Mutating a minibinder against an autophagy-related protein from Tetranychidae

Target sequence: MRNSSTGSYYKERKDFAARKTECETLKAKYENKIPVIIERYNKERHLNLMEKTKFLVPGDLYVSKLLMIIRDKVRVNENQAIYLVADNKTILTMTKTMAEVYQEHKDEDGFVYITYASQSVFGANSA

Starting binder sequence: QEEIDDDWFVITKETLLALAERLLARAENRGNPSKEELEEIIELLRYAFDGDADAEEYRRMLSIVLRAYRRVNQ

Computed backbone of the complex, before any changes:
């Protein structure tokens, strides 16, 4: 029960067909935006959850500006580090645009998946 | 600030302006904004209003931030 309730990640709550359909609907409605799923790393213990995890972002937005938005939504002070990780593997660099992130990290369902964490420790290859 | 879609947060010029206002207010409430903080706010405003420098709100916010920036540099 508790472990199943931690399946709060969008990919765990929705199957591929449902996610792809939602993505296609969003792209039809917001043609100039990139659909991004931004979720707290599941082992994170210090950062707040955001009320919304589904974002539509302009392609020319830099990752640095997206981070500023996330820091505000999480309500952290300026001394708290936050890392953005694409696909639970790659720390995003501040100088990339979201269009570049989209090209490099778009999932087959059409979304970009980003997690945020207070530590740079990847559960990379938790495999 | 109201999002356009209840299920999705859409990043717009309005959301970026609201962010800049909150960051400036936080910095001023502490009473000691850093040059770096103010430079970040200036860059955010420039991005949010790129191609629309005539916006009254842009000019108002930029004026406020530049005054704070000059004080920190003096």
């Amino acid at each position: 029960m508790r472990n199943s309730s931690t399946g709060s990640y969008y990919k765990e709550r929705k199957d591929f067909a449902a996610r792809k359909t939602e993505c296609e609907t969003l792209k039809a409605k917001y043609e100039n935006k990139i659909p991004v799923i931004i979720e707290r790393y599941n082992k994170e213990r210090h950062l707040n959850l955001m009320e919304k995890t589904k974002f539509l972002v302009p392609g020319d937005l830099y990752v640095s500006k997206l981070l500023m938005i996330i820091r505000d939504k999480v309500r952290v002070n300026e001394n708290q580090a936050i890392y953005l990780v694409a696909d639970n593997k790659t720390i995003l660099t501040m100088t990339k645009t979201m269009a570049e992130v989209y090209q490099e990290h778009k999932d087959e369902d059409g979304f970009v998946y980003i997690t945020y964490a207070s530590q740079s420790v990847f559960g990379a290859n938790s495999a | 600030q109201e999002e356009i879609d209840d299920d999705w947060f859409v990043i717009t010029k309005e959301t970026l302006l609201a962010l800049a206002e909150r960051l400036l207010a936080r910095a001023e409430n502490r009473g000691n904004p850093s040059k770096e903080e103010l430079e970040e706010i200036i860059e955010l405003l420039r991005y949010a209003f790129d191609g629309d420098a005539d916006a009254e709100e842009y000019r108002r916010m930029l004026s406020i931030v530049l005054r704070a920036y000059r004080r920190v540099n003096q």

All structures and changes in binding described here are computed predictions, and none has been confirmed by measurement.

The first variant puts D6E and L19M into the starting binder, our initial reference, and the predicted call is reduced binding. Loop residue D6 has no stable contact, while E6 gains a backbone hydrogen bond to the target's K52. In helix 1, M19 meets the same target residues as the leucine: M68, I69 and D72. The contacts do not explain the loss.

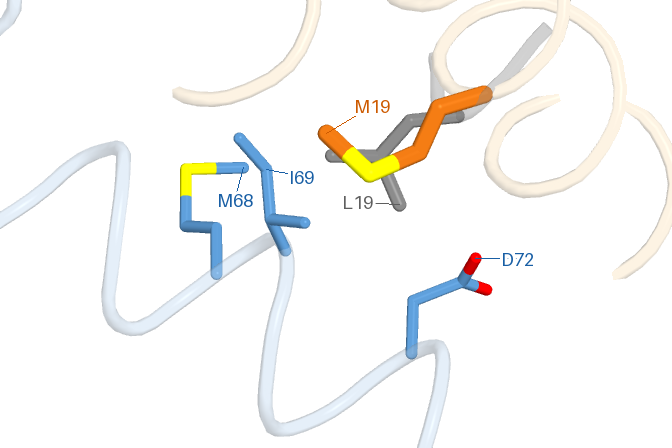
L19M beside the target's M68, I69 and D72, with the old side chain gray, the new one orange and target residues blue. Throughout, dashed lines are the polar contacts of just the one model drawn; a bond that most other predictions lack is treated as absent in the text.

The bottom line on D50E with N73D is that predicted binding is about the same. Neither original residue engages the target steadily. The longer E50 comes near the target's like-charged D60, at no evident cost, while D73 in helix 3 stays uninvolved. The reference stands.

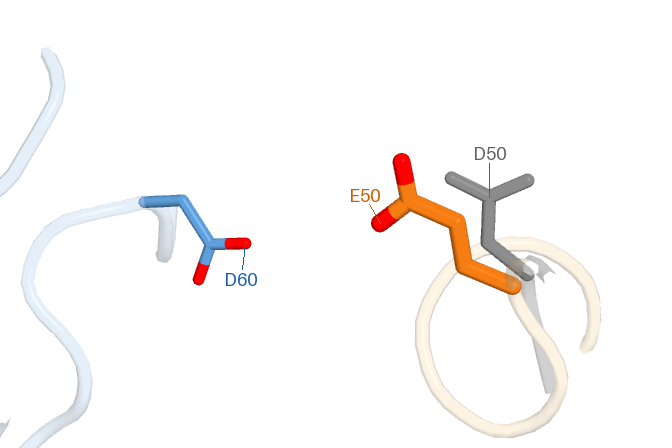
D50E with the target's D60.

In the I4L and L44E variant, the binder's predicted hold is far weaker. No reliable complex emerges, so the new contacts are unknown. Loop residue I4 has no lasting contact to lose, but L44 in helix 2 rests against the target's M68. A charge in that greasy contact is the likelier culprit.

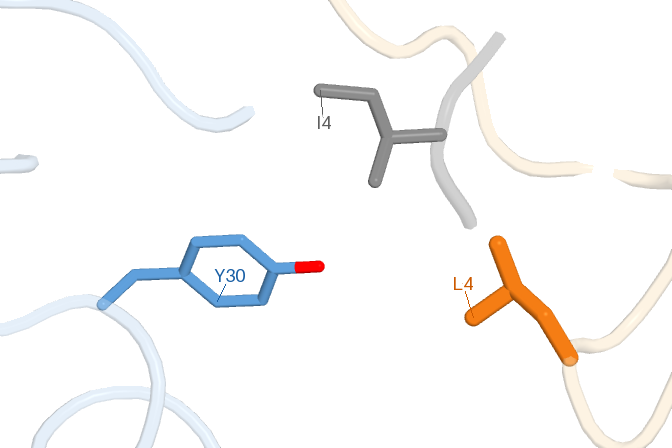
I4L near the target's Y30, with the variant overlaid on the reference pose.

Against the target, F9Q with V10W makes for an essentially unchanged binder in the prediction, so neither is kept. Both sit in the binder's strand. Q9 loses the phenylalanine's contact with the target's K73 but retains F55 and the backbone hydrogen bonds to K54 and L56. W10 stays on the target's L56 and trades Y30 for K33. Strand pairing uses main-chain atoms, which may explain the tolerance.

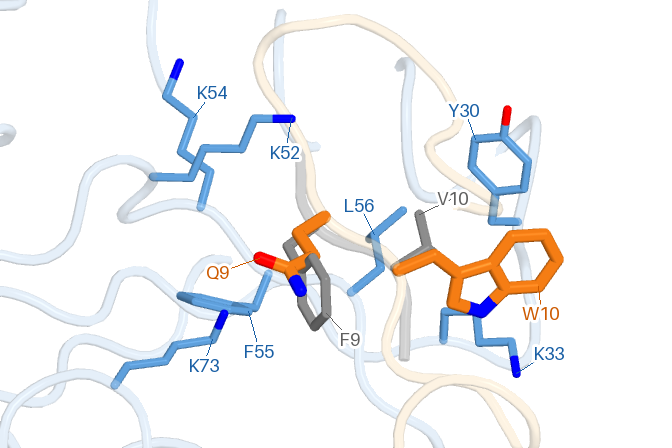
F9Q and V10W among the target's Y30, K33, K52, K54, F55, L56 and K73.

Next come R22Q and E40K, predicted to reduce binding. In helix 1, the salt bridge from R22 to the target's D72 becomes a neutral hydrogen bond. In helix 2, K40 leans on the target's M68, which the glutamate only grazes. Losing the charge pair plausibly outweighs that added contact.

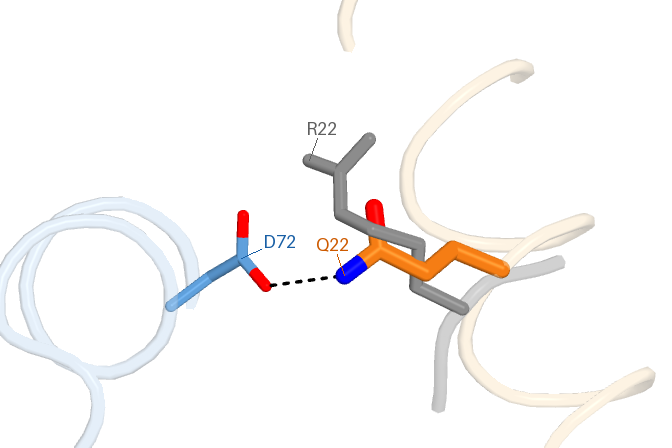
R22Q with the target's D72.

For R30K with Y47H, the computed result is poorer binding. K30 in helix 1 preserves the salt bridge to the target's E78. In helix 2, Y47 lies against the target's D60 and L61 and hydrogen bonds to D60, whereas the shorter histidine reaches only L61. That points to the tyrosine as the more important loss.

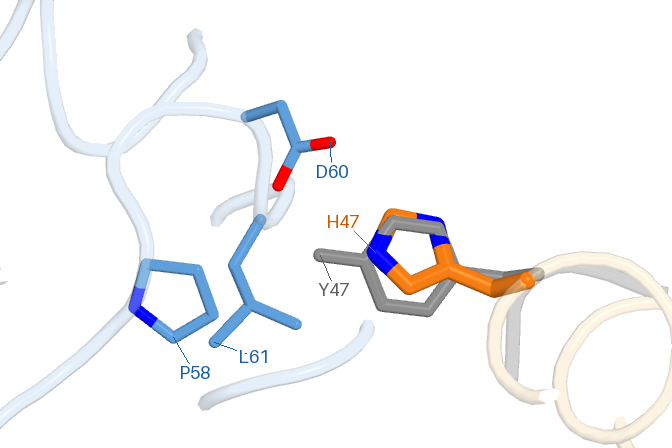
Y47H with the target's P58, D60 and L61.

With R30L and L44Y, the modelled hold is much weaker, and the binder cannot be placed with confidence. Leucine cannot reproduce R30's salt bridge to the target's E78, and tyrosine may be too bulky for the spot L44 occupies beside the target's M68. Either could contribute.

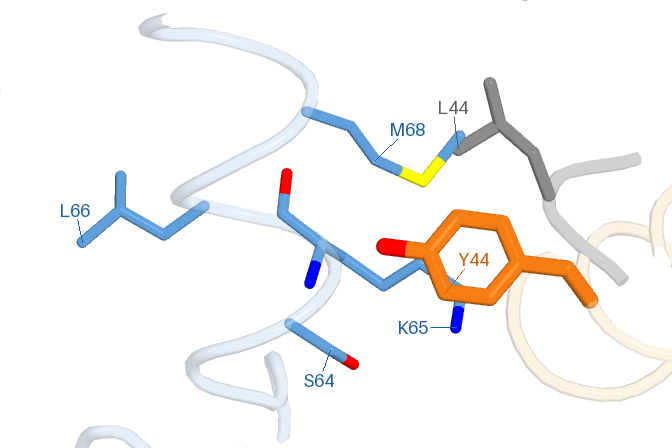
L44Y near the target's S64, K65, L66 and M68, with the variant overlaid on the reference pose.

R26K with L44P makes for a far worse predicted binder. R26 in helix 1 forms a salt bridge with the target's D72, which the lysine merely brushes. P44 still meets the target's M68, but proline lacks a backbone NH and probably distorts helix 2. The binder's L16 also loses the target's I69.

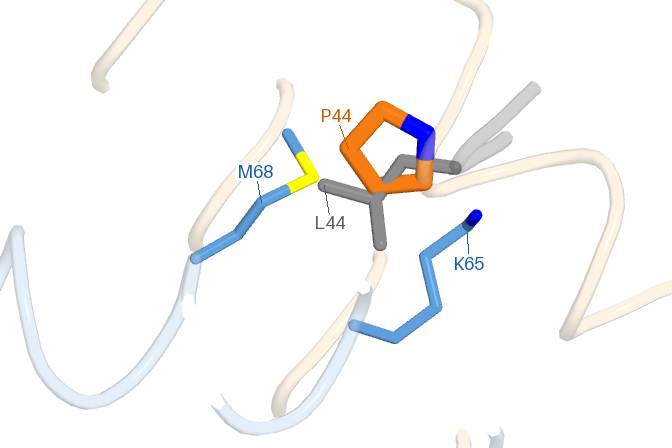
P44 replacing L44 beside the target's K65 and M68.

Turning to E40S and E43I, both in helix 2, the prediction is reduced binding. S40 makes fuller contact with the target's M68 than the glutamate does. I43 remains against the target's K65 but cannot form E43's salt bridge to it, a possible reason for the drop.

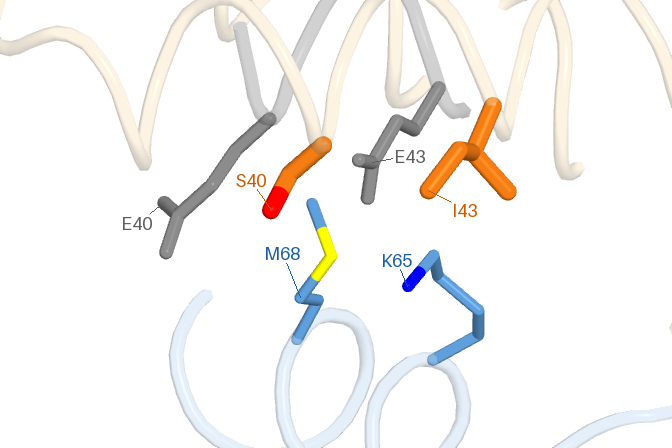
E43I and E40S with the target's K65 and M68.

The verdict on I11V with E37Y is improved predicted binding. Just past the strand, V11 keeps the isoleucine's backbone hydrogen bonds to the target's K33 and L56 and its contacts with V57, P58 and I69. In helix 2, E37 sits near the target's like-charged E78, and tyrosine replaces that repulsion with packing. This may be the gain, though the mutations are not tested separately. The binder's E40 also settles onto the target's M68, while E43 loses its bridge to the target's K65, so that bridge appears dispensable here. This variant becomes the reference.

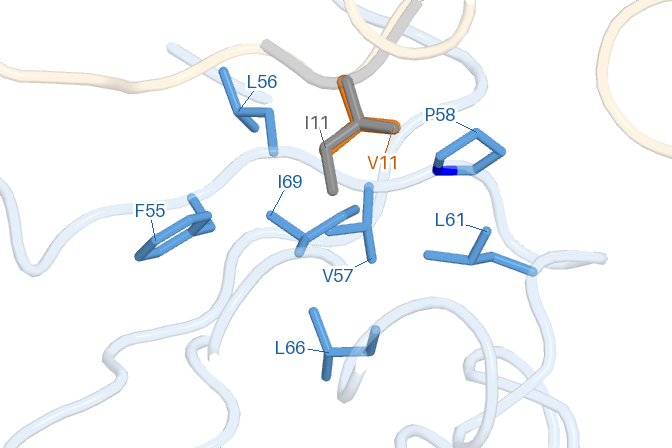
I11V among the target's F55, L56, V57, P58, L61, L66 and I69.

In the E43Q and L44E variant, the expected hold is far weaker than the new reference's. Position 43 only skims the target's K65 either way. E44 touches the target's K65 and M68, but puts a carboxylate where leucine offers hydrocarbon. Both variants carrying L44E fare badly with different partners, which strengthens the case against it.

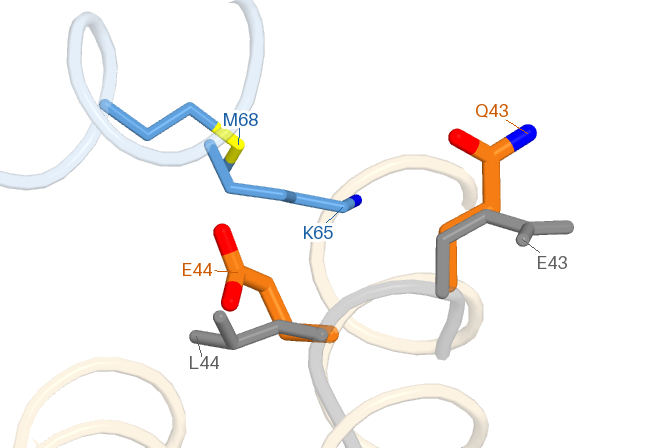
L44E and E43Q with the target's K65 and M68.

V11R with Y37F gives a much worse binder in the prediction, with no dependable docking. Phenylalanine removes only a hydroxyl from the ring lying against the target's E78. Arginine seems the harsher change, bringing a long, charged chain to valine's nonpolar niche among the target's V57, P58 and I69.

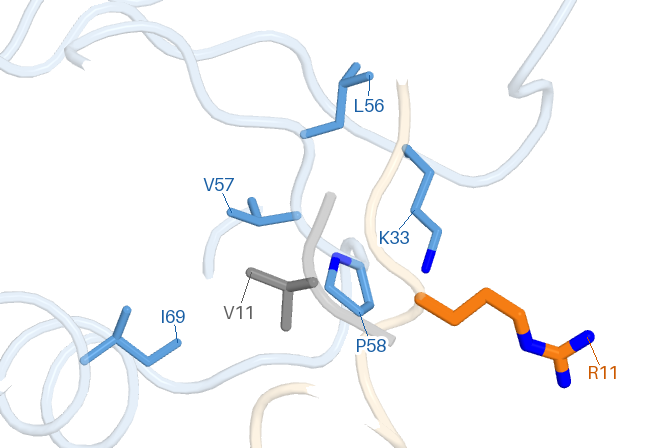
V11R near the target's K33, L56, V57, P58 and I69, with the variant overlaid on the reference pose.

For R26E and I41E, the predicted call is sharply reduced binding. The charge reversal at 26 exchanges the salt bridge with the target's D72 for one with R75. In helix 2, E41 loses isoleucine's faint contact with the target's M68, and the binder's Y37 comes away from the target's E78. The new bridge does not rescue the variant, and a charge at 41 might also unsettle the binder's fold.

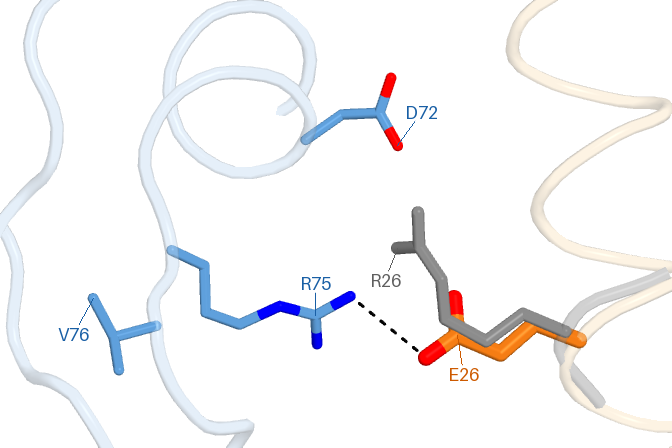
R26E with the target's D72, R75 and V76.

W8D with L19V comes out with improved predicted binding. In the strand, W8 hydrogen bonds to the target's E22 and nestles among L26, P35, K54, F55, L56 and F111, while aspartate retains only L56. V19 gives up the target's M68 but keeps I69 and D72. Elsewhere, F9 gains the target's K52 and I69, and V10 its K33, while V11 loses the target's I69 and R30 its bridge to E78. The contacts offer no clear explanation for a gain after losing so much tryptophan packing, though smaller side chains may let the binder reseat. Both mutations join the reference.

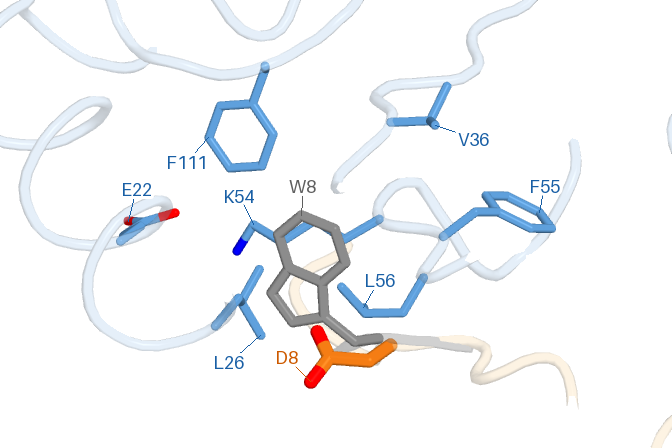
W8D among the target's E22, L26, V36, K54, F55, L56 and F111.

With I4E and Y37E, the predicted hold is about unchanged, and the reference stays. Position 4 remains free of steady contacts. E37 loses the tyrosine's contact with the target's M68 and lies against E78, restoring the like-charge pairing. Tyrosine thus seems inessential in this background, which cautions against crediting it alone for the earlier gain.

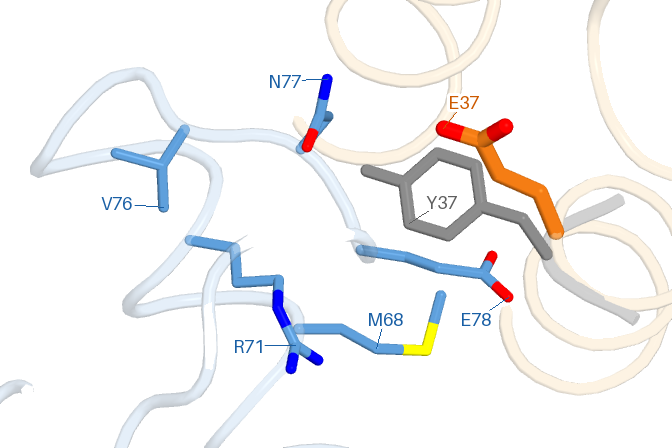
Y37E with the target's M68, R71, V76, N77 and E78.

E3L with V19W makes for a far worse modelled binder. Loop position 3 has no steady contact before or after. W19 keeps the target's I69 but shifts from D72 to K73, and the binder's F9 and L16 both lose the target's I69. The large ring probably crowds the meeting of helix 1 with the target helix.

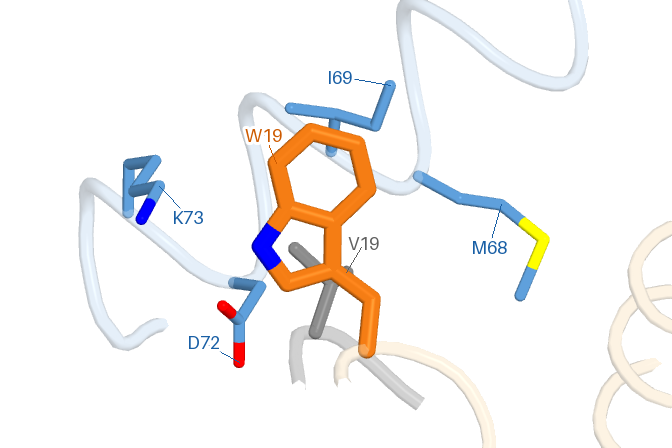
V19W with the target's M68, I69, D72 and K73.

For D7H and L23R, the prediction is much reduced binding. H7, in the loop before the strand, firms up a marginal contact with the target's K52. In helix 1, L23 lies across the target's M68, R71 and D72, but arginine loses that packing and brings its positive charge near R71. Lost packing and repulsion together are the likely cause.

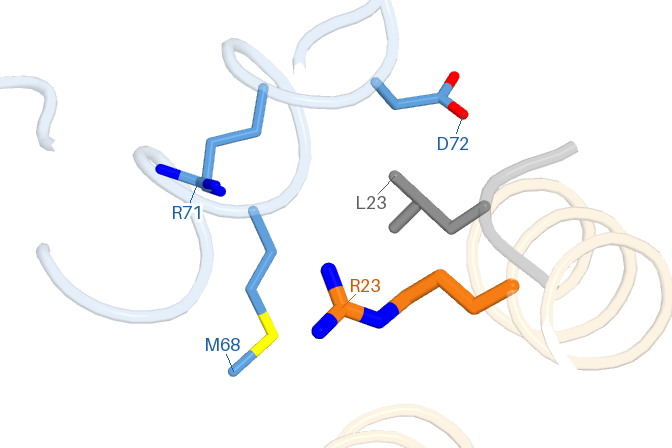
L23R with the target's M68, R71 and D72.

The best design overall carries W8D, I11V, L19V and E37Y. It is predicted to bind far better than the starting binder, with a confidently modelled interface.

Final binder sequence: QEEIDDDDFVVTKETLLAVAERLLARAENRGNPSKEYLEEIIELLRYAFDGDADAEEYRRMLSIVLRAYRRVNQ

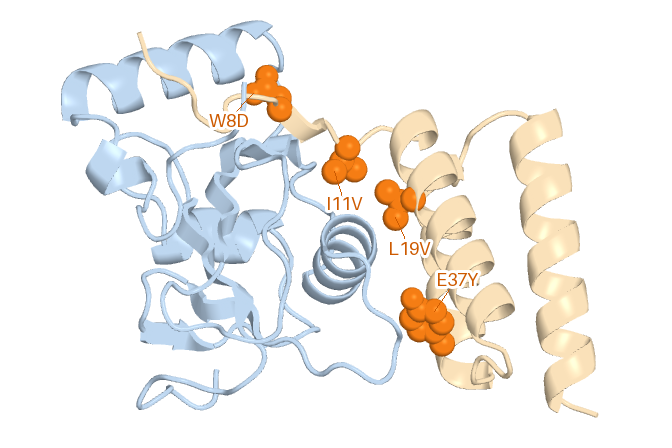
The final complex, with the target pale blue, the binder pale orange and side chains that differ from the start as orange spheres.

For this target, the predictions favor a binder strand whose backbone, at positions 9 and 11, pairs with the target's K54 and L56. Side chains at 9 and 10 can vary, tryptophan at 8 is unnecessary, and 11 suits a small hydrophobic residue. Against the target helix bearing K65, M68, I69 and D72, they favor modest aliphatic side chains, namely the binder's L16, V19, L23 and L44. Arginines at 22 and 26 complement the target's D72, and tyrosine at 47 reaches its D60 and L61. Position 37 accepts tyrosine or glutamate.

The predictions argue against arginine at 11 or 23, a large ring at 19, glutamate, tyrosine or proline at 44, and giving up the salt bridges to the target's D72. Since every variant changes two residues, these preferences for single positions remain inferences.